Design review of a nanobody against a DUF3168 domain-containing protein from Bacillales

Target sequence: MARKTALWPLQVAIFQRLSNDATVTSLVSGVFDHVPSNQPFPYIRIGEPIKEPFTDKTSNGEEVSLVIHTWSDAMGKKQSYDIIEAAENALYGQPLSLSSGFSIVKMDEPRSQVFDDIDGKTNHGVIRVKFWIK

Starting nanobody sequence: EVQLVESGGGLVQPGGSLTLSCAASGFTFPPDFSAWYRQAPGKKRELVAYIYSDGDSDYMKSVKGRFTISRDNAKNSVYLQMNSLRAEDTAVYYCAAIGHEYLDMYWGQGTLVTVSS

Predicted complex (target, then binder):
Amino acid sequence: MARKTALWPLQVAIFQRLSNDATVTSLVSGVFDHVPSNQPFPYIRIGEPIKEPFTDKTSNGEEVSLVIHTWSDAMGKKQSYDIIEAAENALYGQPLSLSSGFSIVKMDEPRSQVFDDIDGKTNHGVIRVKFWIK
Amino acid sequence: EVQLVESGGGLVQPGGSLTLSCAASGFTFPPDFSAWYRQAPGKKRELVAYIYSDGDSDYMKSVKGRFTISRDNAKNSVYLQMNSLRAEDTAVYYCAAIGHEYLDMYWGQGTLVTVSS
């Protein structure tokens, strides 16, 4: 019997949660796993989920992580922090439901940063999220 | 341990071409996000081009059409093909990546590109 993995169900759940959250959608032009050409800032790009490569003690389940990217052209970092806060609240403040019979046992508190304004034009924010799924 | 090692920098005349390479180790390859940054003397470091793990990529406006970011997963390497080089492209170029396991962005040591007659 082939084993199933939660990678796609998790990506779908995160996409749907962020795309349907009123605060997130009020702050960004869109949420994407592939960003369209010429997409107006600001926006969110969801990275690919991946299993943790060095889990020594996993006996029943998957540890899965992904990076969520925010892109903004506002002066300063405030817009990026506002988007990050909204996205974290949407994901961490309410349980996610997964399809295909998977359940989230635990979600680590998200970790995030905004990289320095490189040229005064573009701000890049990053949110790392990690789940234990069985 | 994560290591990023750039190569391919040098002196080139305006209008010329260079290919920069970045050999990566210590990541699950491809990383979530790979990028080339550059820093000219006395200026802030700026993002030049980036590529996500699925191949989706983009460029700063001033290099779009002249530079191409690419990746060879078999060689754990990221490349920047730079064509139609201009004096303002003179900078130290840095490879950077965000892995799947680590919070921070990791950086190489940089390779110098000088565009001059």

The site spans the target's strands and neighbouring loops. The binder's CDR1 and CDR2 meet target His69 and Trp71, with CDR2 extending to His34, Arg45 and Glu48, while CDR3 lies across target Ile50, Arg111, Phe115 and Arg128. Numbering is sequential along each chain and follows no antibody scheme. Nothing here is measured: structures and outcomes alike are computed predictions. Each candidate is built on the incumbent, the best design so far.

With the starting design as the baseline, replacing Tyr52 with Asp sharply lowers predicted affinity. In CDR2, the tyrosine rests against target Arg45 and His69 and hydrogen-bonds to Trp71. The candidate cannot be placed reliably on the target, so the explanation is an inference: a short carboxylate probably cannot fill the space of the ring.

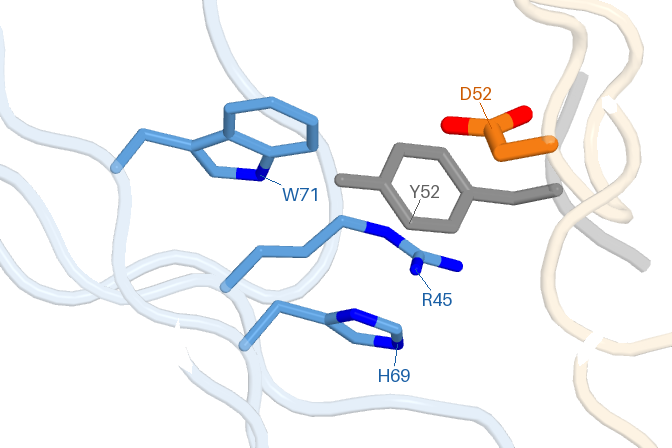
Binder Tyr52 to Asp, with the old side chain gray, the new one orange, and target Arg45, His69 and Trp71 blue. Dashes in these pictures mark polar contacts in a single prediction; the text goes by what most predictions agree on, which may be fewer bonds.

Judged against the incumbent, Tyr52 to Val together with Asp54 to Ser confers greatly diminished binding in the prediction. Besides the ring, this removes a carboxylate that forms a salt bridge with target Arg45, from a residue that also hydrogen-bonds to target His34. No dependable complex emerges, and the cost cannot be divided between the replacements.

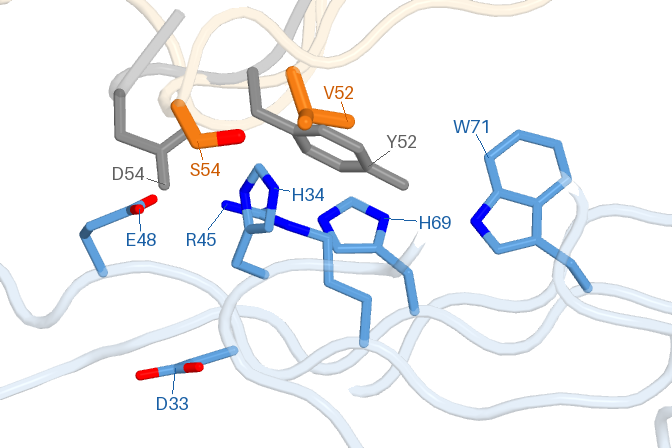
Binder Tyr52 to Val and Asp54 to Ser, with target His34, Arg45, Glu48, His69 and Trp71.

Provided His100 to Tyr is present, the binder's hold is expected to tighten greatly. The CDR3 histidine touches target Ile50 and makes a backbone hydrogen bond to Arg128. Tyrosine lacks that bond but keeps Ile50, adds target Ser65, Leu66 and Val67, and hydrogen-bonds to the backbone of Glu48. Binder Phe29 also settles against target Ile50 and Glu52. The larger ring plausibly covers this mostly nonpolar patch better, and the candidate becomes the incumbent.

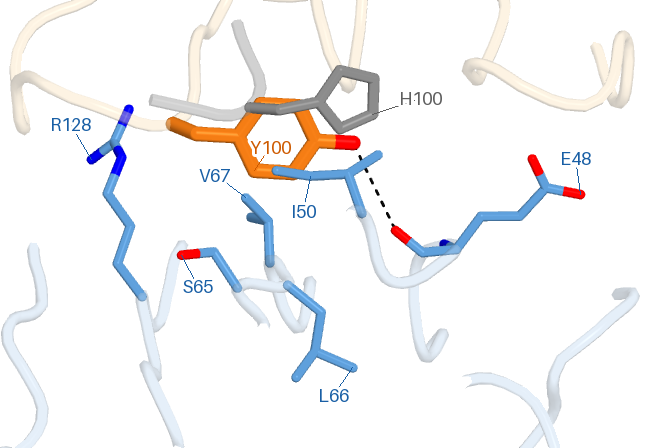
Binder His100 to Tyr, with target Glu48, Ile50, Ser65, Leu66, Val67 and Arg128.

The binder with Tyr52 to Phe is predicted to bind less avidly than the incumbent. Phenylalanine still lies against target Arg45 and His69 but cannot hydrogen-bond to Trp71, which also loses its contact with binder Leu47. The penalty is milder than with aspartate, suggesting that ring and hydroxyl each contribute.

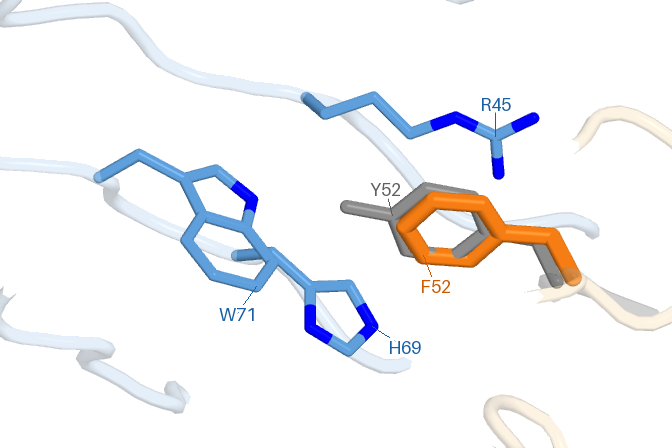
Binder Tyr52 to Phe, beside target Arg45, His69 and Trp71.

If Ile98 to His is engineered into CDR3, the target is expected to find the binder an essentially unchanged partner. Isoleucine only grazes the target in the incumbent, whereas histidine meets target Val67 and Phe115, and binder Glu101 gains salt bridges to target Arg128 and Lys130. The binder's new Phe29 contacts and Tyr100 hydrogen bond disappear, however, perhaps cancelling the gains. Ile98 stays.

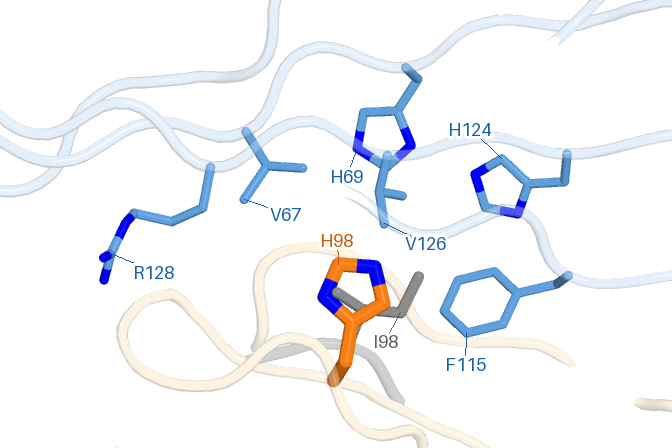
Binder Ile98 to His, among target Val67, His69, Phe115 and Val126.

Relative to the incumbent, Asp56 to Thr lowers computed affinity by a wide margin. Both residues touch target His34 from CDR2, but threonine gives up the hydrogen bond to it and the salt bridge with target Arg45. Contact without a polar interaction appears insufficient here.

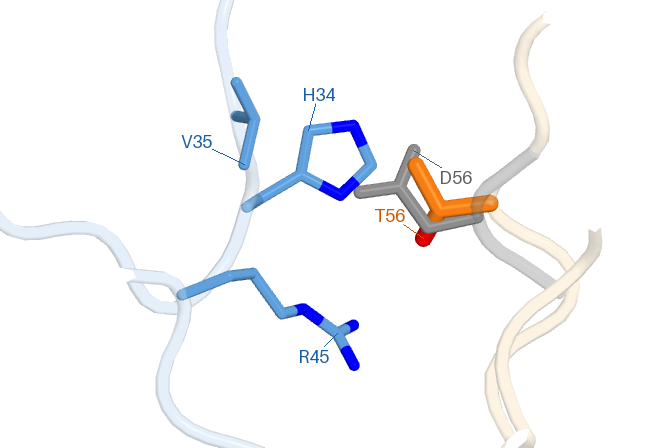
Binder Asp56 to Thr, with target His34, Val35 and Arg45.

Set against the incumbent, Phe33 to His combined with Tyr100 to Trp confers far weaker predicted binding. Phe33 in CDR1 sits among target His69, Trp71 and His124, while Tyr100 covers the patch around target Ile50. The candidate has no trustworthy placement. A more polar ring at 33, a bulkier one at 100, or both could be responsible.

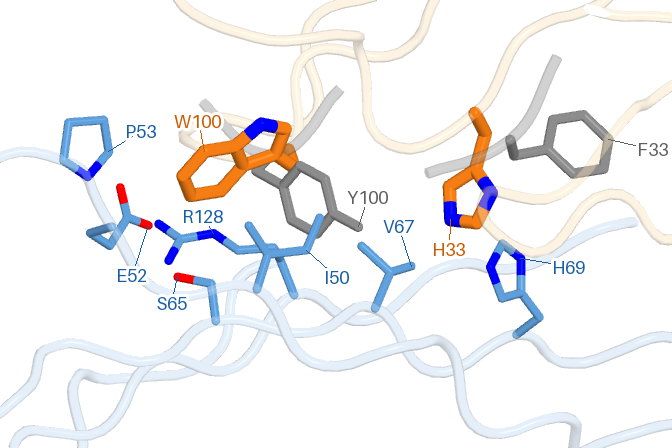
Binder Phe33 to His and Tyr100 to Trp, with target Ile50, Ser65, Val67 and His69.

With Tyr102 to Gly present, the modelled hold on the target tightens. This CDR3 position hydrogen-bonds to target Arg128 through its backbone both before and after. The contacts do not explain the gain, since binder Leu103 leaves target Ser112 and Gln113, and binder Glu101 approaches the like charge of target Glu52. Gly102 joins Tyr100 in the incumbent.

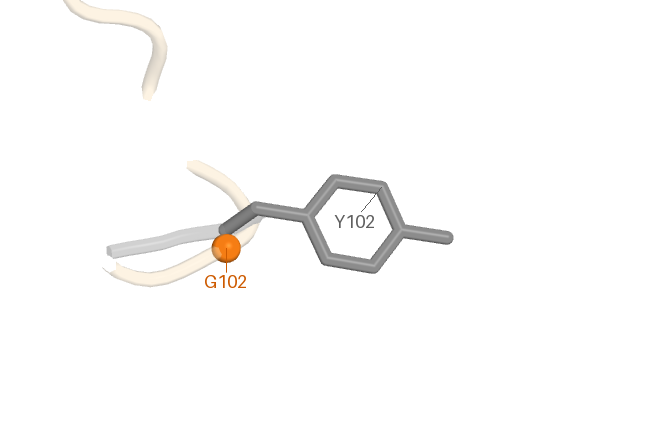
Binder Tyr102 to Gly, with no target residue near enough to be drawn.

The binder with Ile98 to Tyr should, by prediction, bind about as avidly as the incumbent. Isoleucine now contacts target Phe115 and Val126. Tyrosine keeps both and adds target Val67, while binder Glu101 moves away from target Glu52. As with histidine, extra contact brings no evident benefit, and Ile98 is retained.

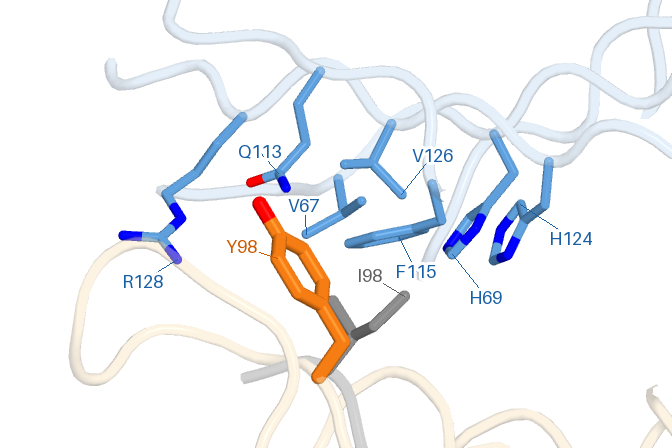
Binder Ile98 to Tyr, among target Val67, Phe115 and Val126.

If Asp56 to Gln and Leu103 to Val are engineered in together, the target is predicted to find a tighter partner. Glutamine stays against target His34 and trades the Arg45 salt bridge for contact with Val35 and a hydrogen bond to its backbone. In CDR3, valine keeps target Arg111, adds Ser112, Gln113 and Val126, and loses the backbone bond to Arg128. Binder Gly99 also loses its bond to target Arg128, and binder Tyr100 releases target Glu48 and Leu66. Neither replacement can be credited alone, and both pass into the new incumbent.

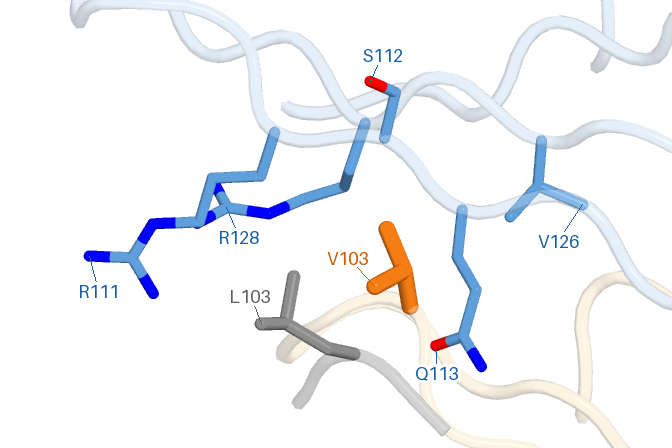
Binder Leu103 to Val, with target Arg111, Ser112, Gln113, Val126 and Arg128.

With that incumbent as the baseline, Tyr52 to Pro steeply lowers predicted affinity. Proline touches target Arg45 but reaches neither His69 nor Trp71, and binder Ser53 loses its hydrogen bond to target Glu48. Its constrained backbone may also distort CDR2. Backbone bonds regained between CDR3 and target Arg128 do not compensate.

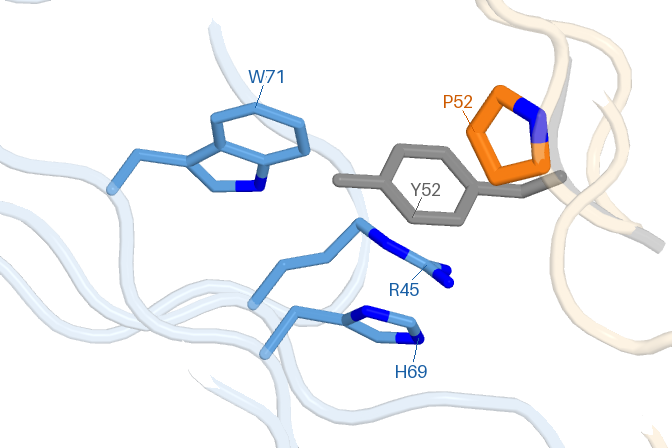
Binder Tyr52 to Pro, beside target Arg45, His69 and Trp71.

Judged against the incumbent, Gly102 to Thr confers no appreciable change in computed binding. Either residue only brushes target Arg128, so the added side chain seems to have little to engage. Glycine stays.

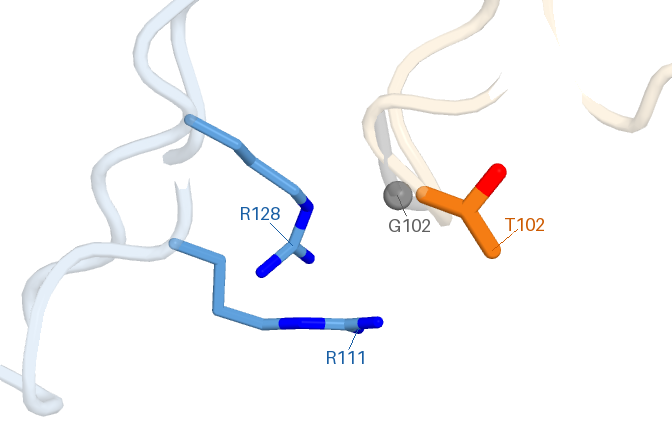
Binder Gly102 to Thr, with target Arg111 and Arg128.

Once Gln56 to Leu is present, the binder's hold is expected to loosen greatly. Leucine preserves contact with target His34 and Val35, but its side chain cannot bond to the Val35 backbone. A new backbone hydrogen bond from binder Leu47 to target Asp117 does not offset this. As with threonine, the missing polar interaction is the likely cause.

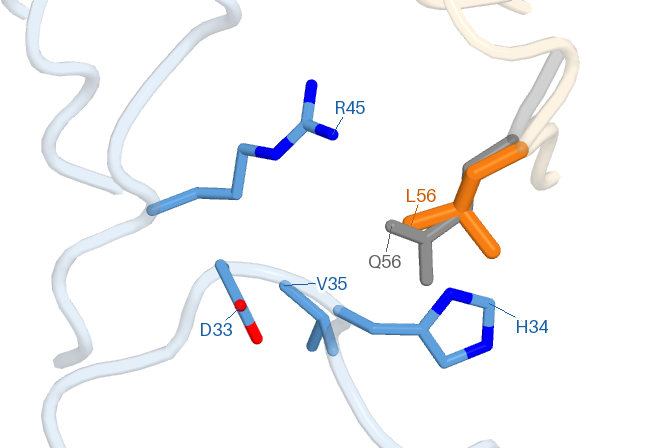
Binder Gln56 to Leu, with target Asp33, His34, Val35 and Arg45.

The binder with both Phe33 to Gln and Gln56 to Leu is predicted to bind far less avidly than the incumbent. It lacks the ring that meets target His69, Trp71 and His124 and the amide that bonds to target Val35, and its position on the target is uncertain. Leu56 is already very costly alone, so this says little about position 33.

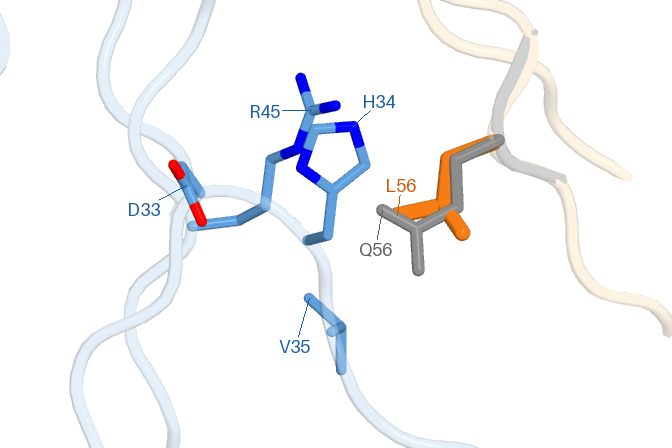
Binder Gln56 to Leu, with the candidate laid onto the earlier design's pose beside target His34, Val35 and Arg45.

If Gly102 to Asp is introduced, the target is expected to find much the same partner. Like glycine, aspartate makes only glancing contact with target Arg128, and no salt bridge forms despite the opposite charges. The incumbent stands.

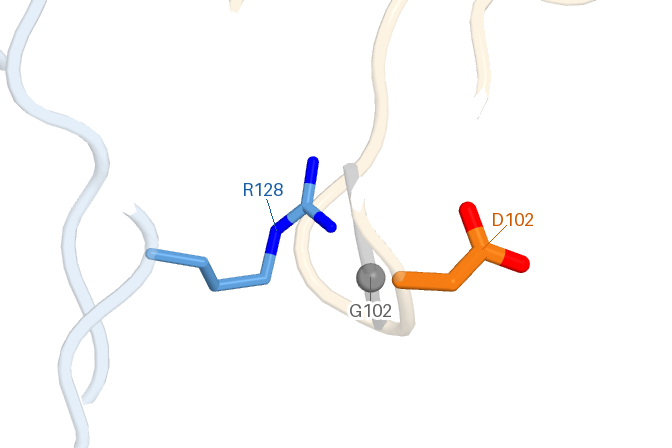
Binder Gly102 to Asp, near target Arg128.

Compared with the incumbent, Tyr50 to Trp keeps predicted affinity near baseline. Either CDR2 ring leans on target Trp71. Hydrogen bonds appear from binder Gln56 to target Arg45 and from the CDR3 backbone to target Arg128, without a net advantage, so Tyr50 remains.

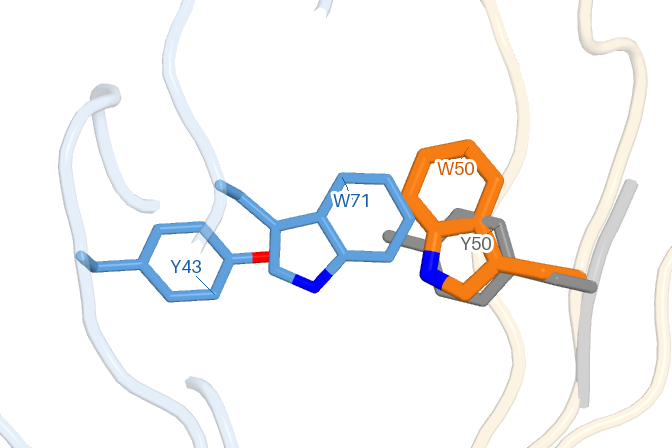
Binder Tyr50 to Trp, with target Tyr43 and Trp71.

Judged against the present incumbent, Tyr52 to Asp again confers greatly diminished binding in the prediction. This time aspartate is seen forming a salt bridge with target Arg45, but the contacts with target His69 and Trp71 are gone. Binder Asp32 and Ser53 also lose their hydrogen bonds to target His69 and Glu48, respectively. Charge pairing apparently cannot substitute for the reach of tyrosine.

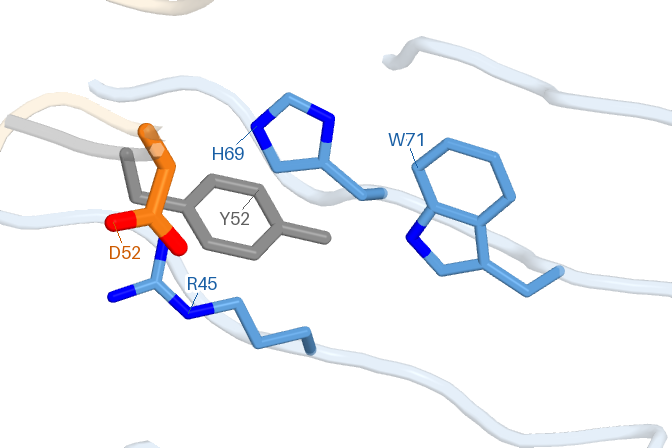
Binder Tyr52 to Asp, beside target Arg45, His69 and Trp71.

The best design of the series carries Asp56 to Gln, His100 to Tyr, Tyr102 to Gly and Leu103 to Val, and is predicted to bind far better than the start, with a confidently modelled interface.

Its sequence is: EVQLVESGGGLVQPGGSLTLSCAASGFTFPPDFSAWYRQAPGKKRELVAYIYSDGQSDYMKSVKGRFTISRDNAKNSVYLQMNSLRAEDTAVYYCAAIGYEGVDMYWGQGTLVTVSS

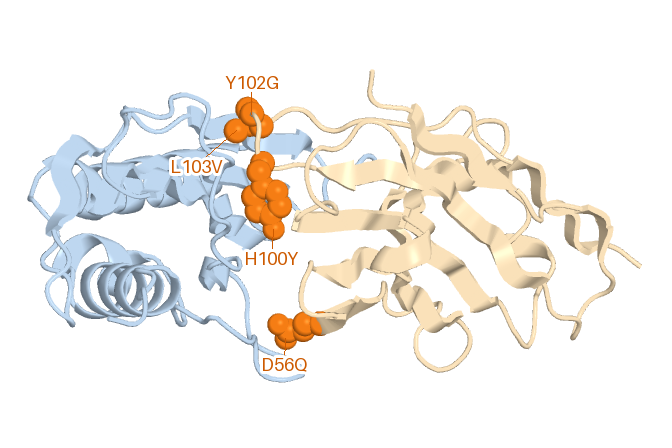
The whole final complex, with the target pale blue, the binder pale orange, and side chains that differ from the start as orange spheres.

The predictions favor an aromatic core against target His69 and Trp71. Binder Tyr52 is its best-supported member, apparently needing both ring and hydroxyl. Beside it, position 50 accepts tyrosine or tryptophan. Binder Phe33 and Asp54, the latter paired with target Arg45, are sensible to keep, although neither is replaced in isolation. At binder position 56, the preference is for a side chain that makes a polar link to the target, as glutamine does with the Val35 backbone or aspartate with Arg45.

In CDR3, the predictions strongly favor tyrosine over histidine at 100, against target Ile50, though its wider contacts do not persist in the best design. Val103 fits against target Arg111 to Gln113 and Val126, with a benefit seen only alongside Gln56. Position 102 does better with glycine than tyrosine and about as well with threonine or aspartate, while position 98 gains nothing from histidine or tyrosine. The changes to avoid are removing the ring or hydroxyl of Tyr52, even in exchange for a salt bridge, and placing threonine or leucine at 56, where they touch the target loop without bonding to it.